# A two-helix minibinder against a PepSY domain-containing protein

A methionine, with its flexible, sulfur-bearing side chain, lies among isoleucines and lysines on one helix of our target, a PepSY domain-containing protein from Loigolactobacillus. A 64-residue minibinder brings both of its helices to this patch. Every structure here is a model, and every gain, loss or tie in binding is computed rather than measured.

The target: MFKRALKLTLIGLLLLTLSGCSSSNSQRQTSQSSTNSPVKQNQPKNIFTAKVGLTQAVELFNQKQPNATLLQVTLQQEHHTYTYHLIGRVHQRFIKMTVSAMQPNTAKVTHQASSSTLKNAEPLNLTGVKSLKIMNMIAHNQVKDGKLLRYTLGKANSVTYYDLTLKSPSVGTVQLRLDAKAGDILQRNQLH

The starting binder: NRRLRRLNQRIFNIMIRILLDFETFREQRREANGADGAELEEAERFLDRIIDQFAKLMRELRRQ

Co-folded model of the target and the binder:
Amino acid sequence: MFKRALKLTLIGLLLLTLSGCSSSNSQRQTSQSSTNSPVKQNQPKNIFTAKVGLTQAVELFNQKQPNATLLQVTLQQEHHTYTYHLIGRVHQRFIKMTVSAMQPNTAKVTHQASSSTLKNAEPLNLTGVKSLKIMNMIAHNQVKDGKLLRYTLGKANSVTYYDLTLKSPSVGTVQLRLDAKAGDILQRNQLH
Amino acid sequence: NRRLRRLNQRIFNIMIRILLDFETFREQRREANGADGAELEEAERFLDRIIDQFAKLMRELRRQ
């Protein structure tokens, strides 16, 4: 049973933690190198500004590939946009649907090469999967100066997981595997 | 200051658990009630605001 007291409790707790810290330093570094760009596109600045959400991308995959079993969803930057890569299995073949996170009508389906990771992948659904925003907070607690570049949602060994790839100026590229339902840190790898 | 860092980590852990539990509760309510569009959208916007404010606070605390 949902209660309005839960909303008030959450707001009260956040306000108490905010009272000890002034965060009015919205200094923005405009360190982008400005080159002659003939057309300025509305490009997403980070992975959280995508217009196509995870649920919408999965629904689109199921609509366009009703006979496929969803195995994996990756959202990553490609050139000047973010692209979903949804991998599914049809019988003994793997397929990949790509779709721009800014334009849902860009869906394309191609053949996906087999791999040991995909052979060991289990059917993925979104039941109980927690939001990327919470996962990103957990990841930044581990890699304080990290920027989230990409995530992959998958299932293996009966565990639904997020693989988060972060780029840190201080430590380089780090991959964290989080339990997608409980937020537990399952694995940390340094990437080259 | 080690005491302050330990307290901040405990606060962080508690807030993460609260947010995870809230998303679980919201999902269970949606399944029980079906597509309850307006009420669920309002709750989602409220949660998004809280998550954003908390993330900003934790970034400031980590700079100290």

At the outset, binder residues Phe12, Ile16 and Leu19 on helix 1 and Phe54 and Ala55 on helix 2 surround that methionine, the target's Met137. Each design is compared with the working design, the best so far, which is at first the starting binder.

## The hydrophobic faces of the helices

The binder's Leu20, on helix 1, rests against the target's Lys130 and Ile134. Does the L20I variant hold on more tightly? Seemingly not; its predicted grip stays similar. The binder shifts, and isoleucine keeps those partners while reaching target Ala182. Either isomer probably supplies enough hydrocarbon here.

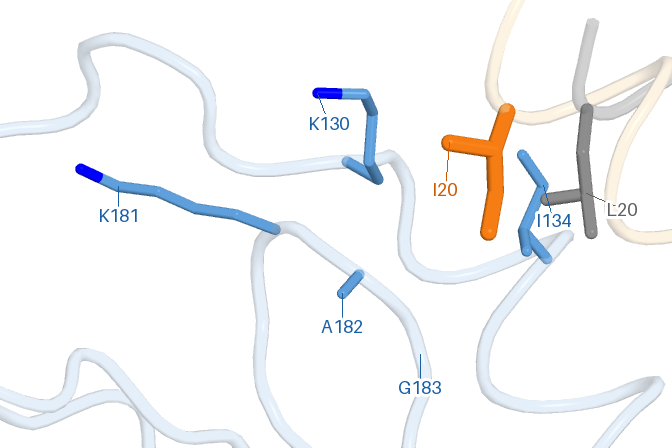
L20I near target Lys130, Ile134 and Ala182, with the old side chain gray, the new one orange and target residues blue. These views use one predicted model apiece and draw its polar contacts as dashes; the text goes by what most predictions agree on, which may be fewer bonds.

Met15, also on binder helix 1, has no lasting contact with the target. Does M15Q damage binding? It doesn't; predicted binding is stable. In an altered pose, glutamine only grazes target Leu14, so its polar amide probably stays too exposed to cost much.

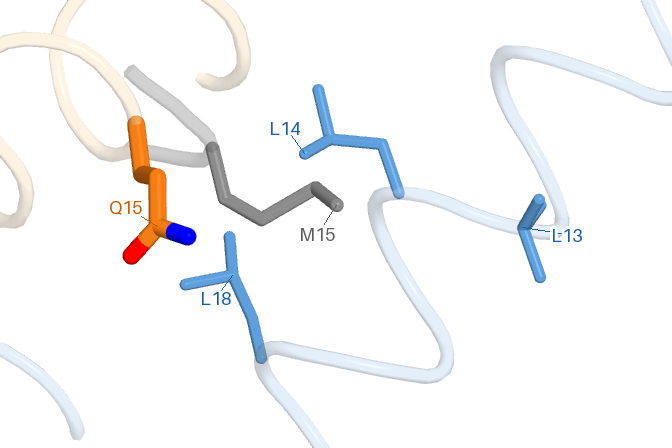
M15Q with target Leu13, Leu14 and Leu18.

On binder helix 2, Ile51 leans on the target's Lys133. Does I51V bring stronger binding? No, the prediction matches the working design. Valine still meets Lys133 as the binder moves, suggesting that the extra carbon is dispensable. We keep the starting sequence.

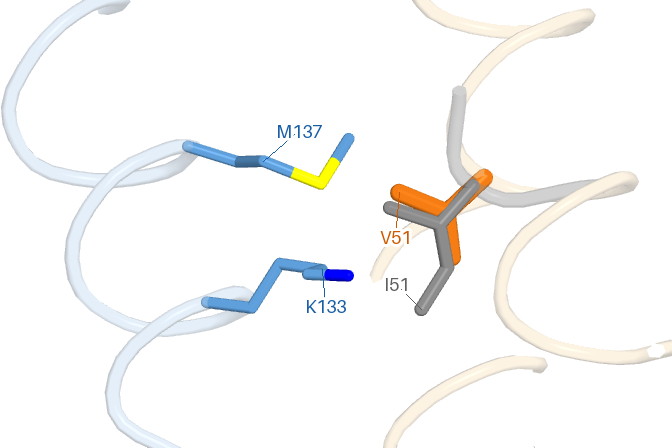
I51V with target Lys133 and Met137, the old binder laid onto the new pose.

## The C-terminal part of helix 1

The binder's Phe25 makes no consistent target contact. Suppose we introduce F25D, trading a ring for a negative charge: what happens? Computed binding stays put. The pose changes and aspartate just brushes target Phe2, so the charge probably escapes burial.

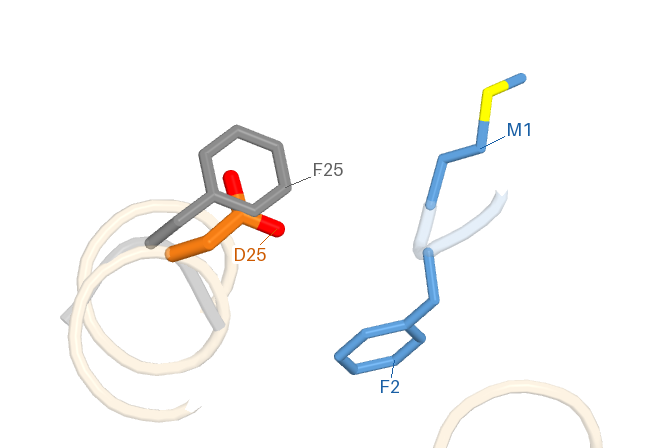
F25D with target Met1 and Phe2.

Is it true that F25V, a small hydrophobic replacement for the same unengaged ring, leaves binding unaffected? Yes, essentially, in the model. The binder repositions, but valine finds no regular partner either.

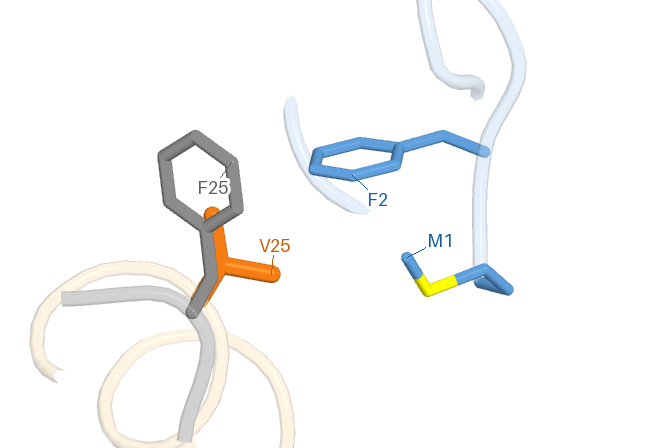
F25V with target Met1 and Phe2, the old binder laid onto the new pose.

And does F25Y, which gives that ring a hydroxyl, tighten the hold? Apparently not; the modelled grip is similar. Tyrosine also stays clear of the target in a shifted pose. With acidic, aliphatic and aromatic side chains all tolerated, position 25 seems to matter little at this stage, and Phe25 remains.

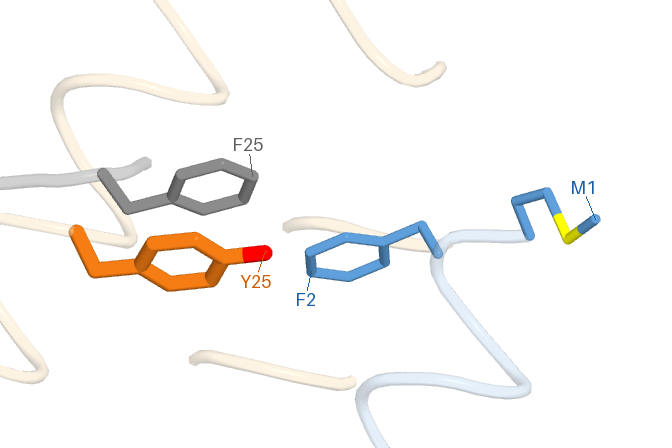
F25Y with target Met1 and Phe2.

Next door, the binder's Arg26 likewise lacks a stable target partner. Does R26L harm binding? It doesn't; predicted binding improves, and this becomes the working design. Leucine has no steady contact itself, but the binder resettles and its Ile51 now meets target Ile134. Leucine suits helices, and losing a charge might alter how the binder sits, but the contacts do not establish the cause.

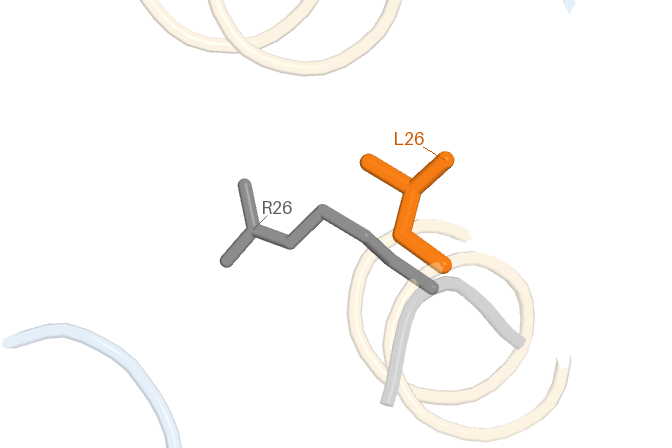
R26L, with no target residue close enough to be drawn.

## The Met137 patch and its surroundings

Phe54, on binder helix 2, lays its ring against the target's Met137. Does F54N produce stronger binding than the working design, which now carries Leu26? No, predicted binding weakens. Asparagine hardly reaches the methionine. The binder moves, bringing its Met15 and Leu19 onto Met137 and its Ile50 onto target Leu14, yet these contacts do not compensate. Aromatic rings pair well with methionine, and a small polar amide is probably a poor substitute.

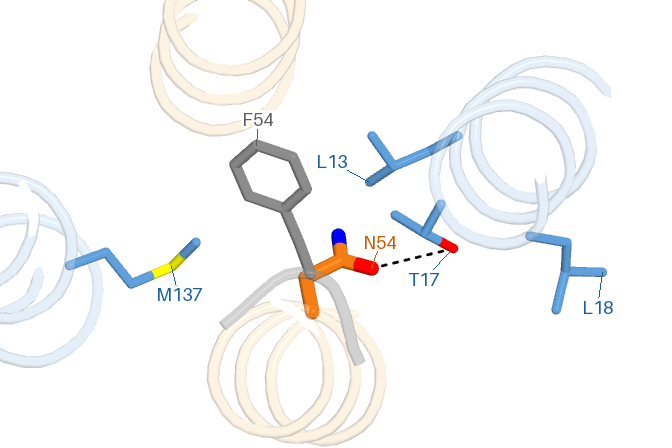
F54N with target Leu13, Thr17, Leu18 and Met137.

Earlier on binder helix 2, Phe46 has no persistent target contact. What happens if we introduce F46Y? Predicted binding holds level. Tyrosine settles against target Leu14 in a changed pose, so an added contact need not mean a better design.

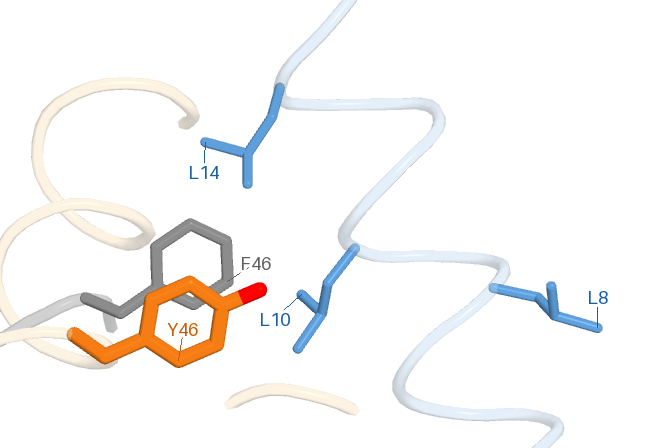
F46Y with target Leu8, Leu10 and Leu14.

On helix 1, the binder's Ile16 nestles among the target's Ile134, Met137 and Ile138. Would I16V leave binding unaffected? Yes, the computed result is essentially unchanged. The shorter valine retains only Ile138 and the pose holds, perhaps because neighboring side chains cover the patch well enough.

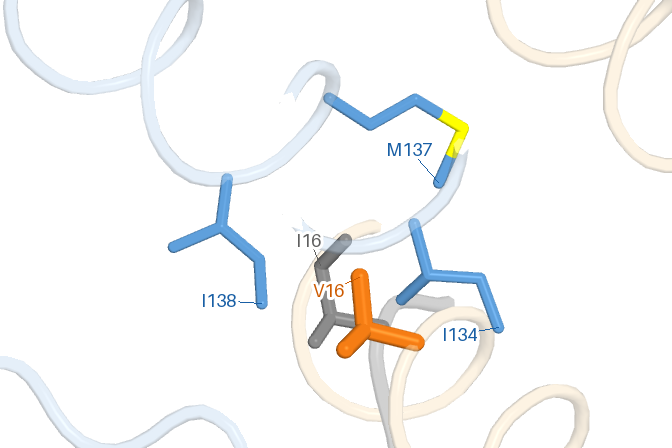
I16V with target Ile134, Met137 and Ile138.

Glu31, toward the end of binder helix 1, just skims the target's Thr127. Does the E31D variant grip more tightly? Seemingly not; the prediction stays similar. Aspartate keeps the charge but loses the touch, which probably contributed little.

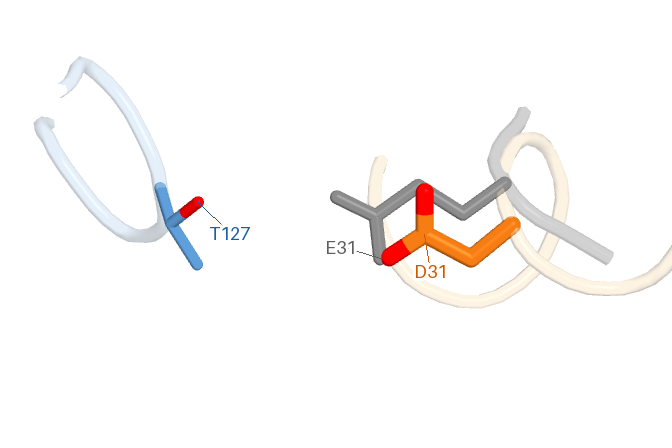
E31D with target Thr127.

Return to the binder's Phe54, still resting on target Met137. Does F54H, with its smaller, polar ring, damage binding? It does; predicted binding suffers. Histidine still contacts Met137, and the binder's Met15 and Leu19 join it as the pose shifts. However, binder Ile51 loses target Ile134, and binder Ala55 loses Met137. Taken with asparagine, this suggests that the position needs a large nonpolar surface, and that simply touching the methionine is not enough. Phe54 stays.

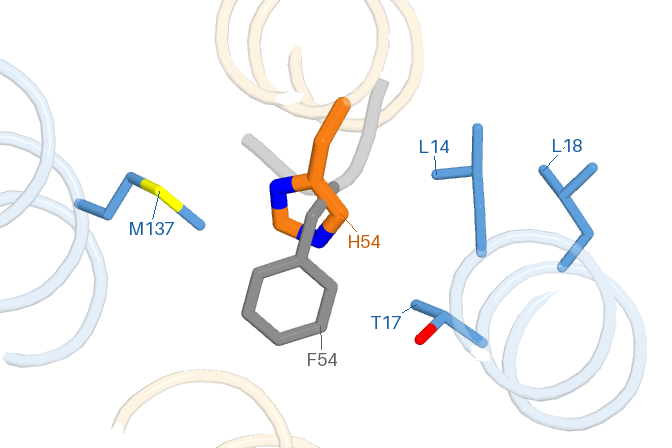
F54H with target Leu14, Thr17, Leu18 and Met137.

The binder's neighboring Ala55 also touches target Met137. Does A55F strengthen binding? No, it is predicted to match the working design. The ring contacts both Met137 and target His140, and the repositioned binder brings its Met15 onto target Thr17. There appears to be room for bulk here, but no clear reward, so we keep alanine.

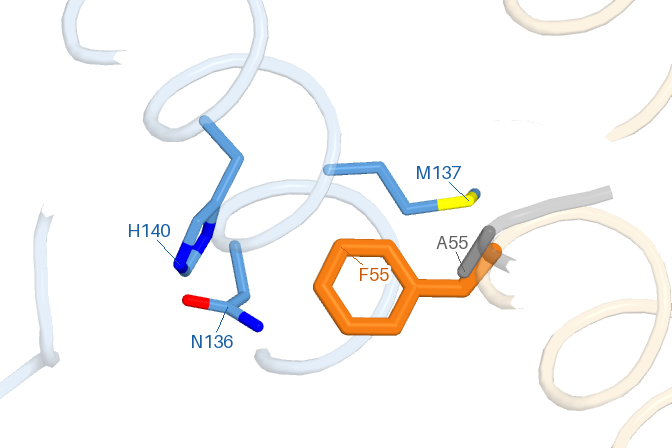
A55F with target Asn136, Met137 and His140.

## The binder's tail and the target's N-terminal segment

Arg63, at the tip of binder helix 2, holds no regular contact with the target. If we introduce R63S, what becomes of binding? The prediction stays put. Although the pose shifts, serine is equally unengaged, as we might expect of an exposed position near a chain end.

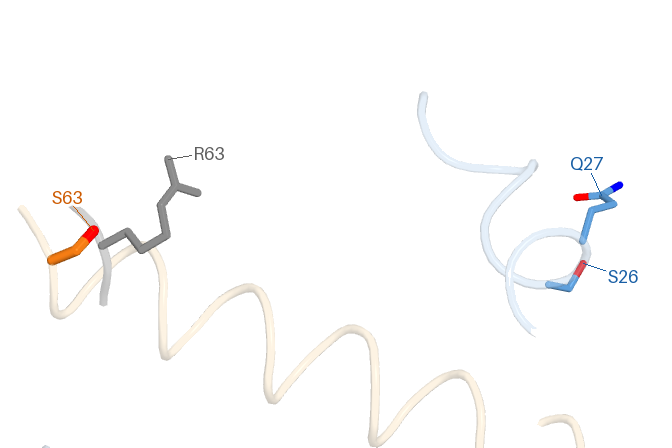
R63S with target Ser26 and Gln27.

On helix 1, the binder's Arg29 lightly touches the target's Met1. Is it true that R29K makes no difference to binding? Essentially yes, by the computation. Lysine preserves the positive charge and gives up that contact as the binder moves, suggesting that little depends on it.

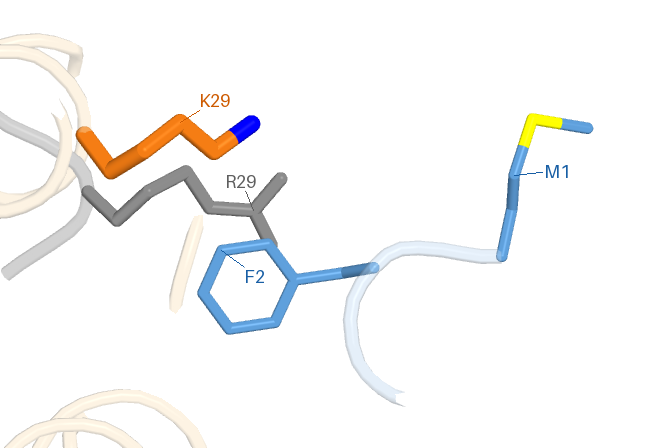
R29K with target Met1 and Phe2.

In the working design, Phe22 of binder helix 1 presses against the target's Leu8 and Ile11. Does the F22T variant hold on more tightly? Seemingly yes; predicted binding improves, and the replacement is kept. Threonine only grazes target Leu6 and Leu10, but the complex rearranges. The binder's Met15 meets target Thr17, its Phe46 lies against target Lys7, and its Glu42 forms a salt bridge with target Lys3. Removing the bulky ring may let the target's N-terminal helix lie more favorably along both binder helices.

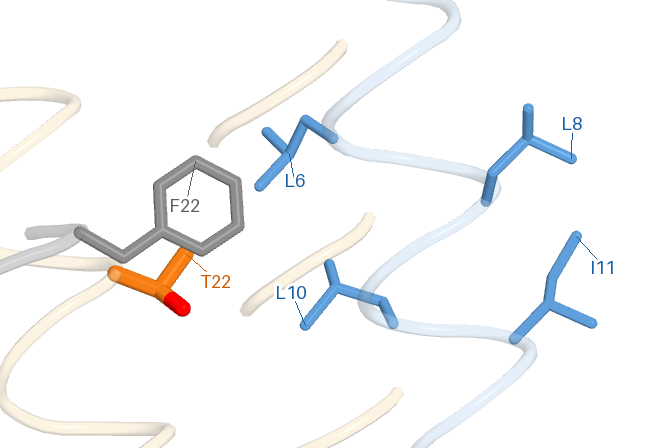
F22T with target Leu6, Leu8, Leu10 and Ile11.

## The whole interface

The best design carries F22T/R26L. It is predicted to bind far better than the starting binder, and its interface is modelled with confidence.

Its sequence: NRRLRRLNQRIFNIMIRILLDTETFLEQRREANGADGAELEEAERFLDRIIDQFAKLMRELRRQ

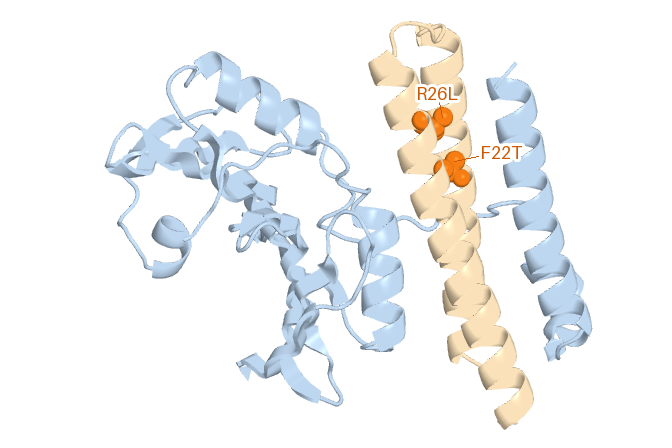
The final complex, with the target pale blue, the binder pale orange and the side chains changed by F22T/R26L as orange spheres.

What, then, does this target want? The predictions favor a hydrophobic cover for its Ile134, Met137 and Ile138, supplied by binder positions 12, 16, 19, 20, 51, 54 and 55. Phenylalanine at 54 has the clearest support. Positions 16, 20 and 51 each accept another branched hydrophobic residue, and 55 takes either alanine or phenylalanine.

Polar partners border this core in the model. The binder's Gln9 hydrogen-bonds to target Asn141, its Glu23 to Ser131, its Thr24 to Lys130 and its Glu27 to the backbone of Gly128, while its Asp48 and Asp52 pair with target Lys133. None of these binder residues is varied here, so their importance is inferred from structure alone.

The target's N-terminal helix offers a second surface. Its Leu10, Leu13, Thr17 and Cys21 meet hydrophobic binder side chains at 15, 18, 46, 50, 57 and 61, and its Lys3 and Lys7 pair with the acidic binder Glu42. The predictions favor threonine over phenylalanine at binder position 22 and leucine over arginine at 26, both probably acting through the overall fit. They argue against smaller, polar residues at 54, and against choosing a replacement merely because it adds a contact.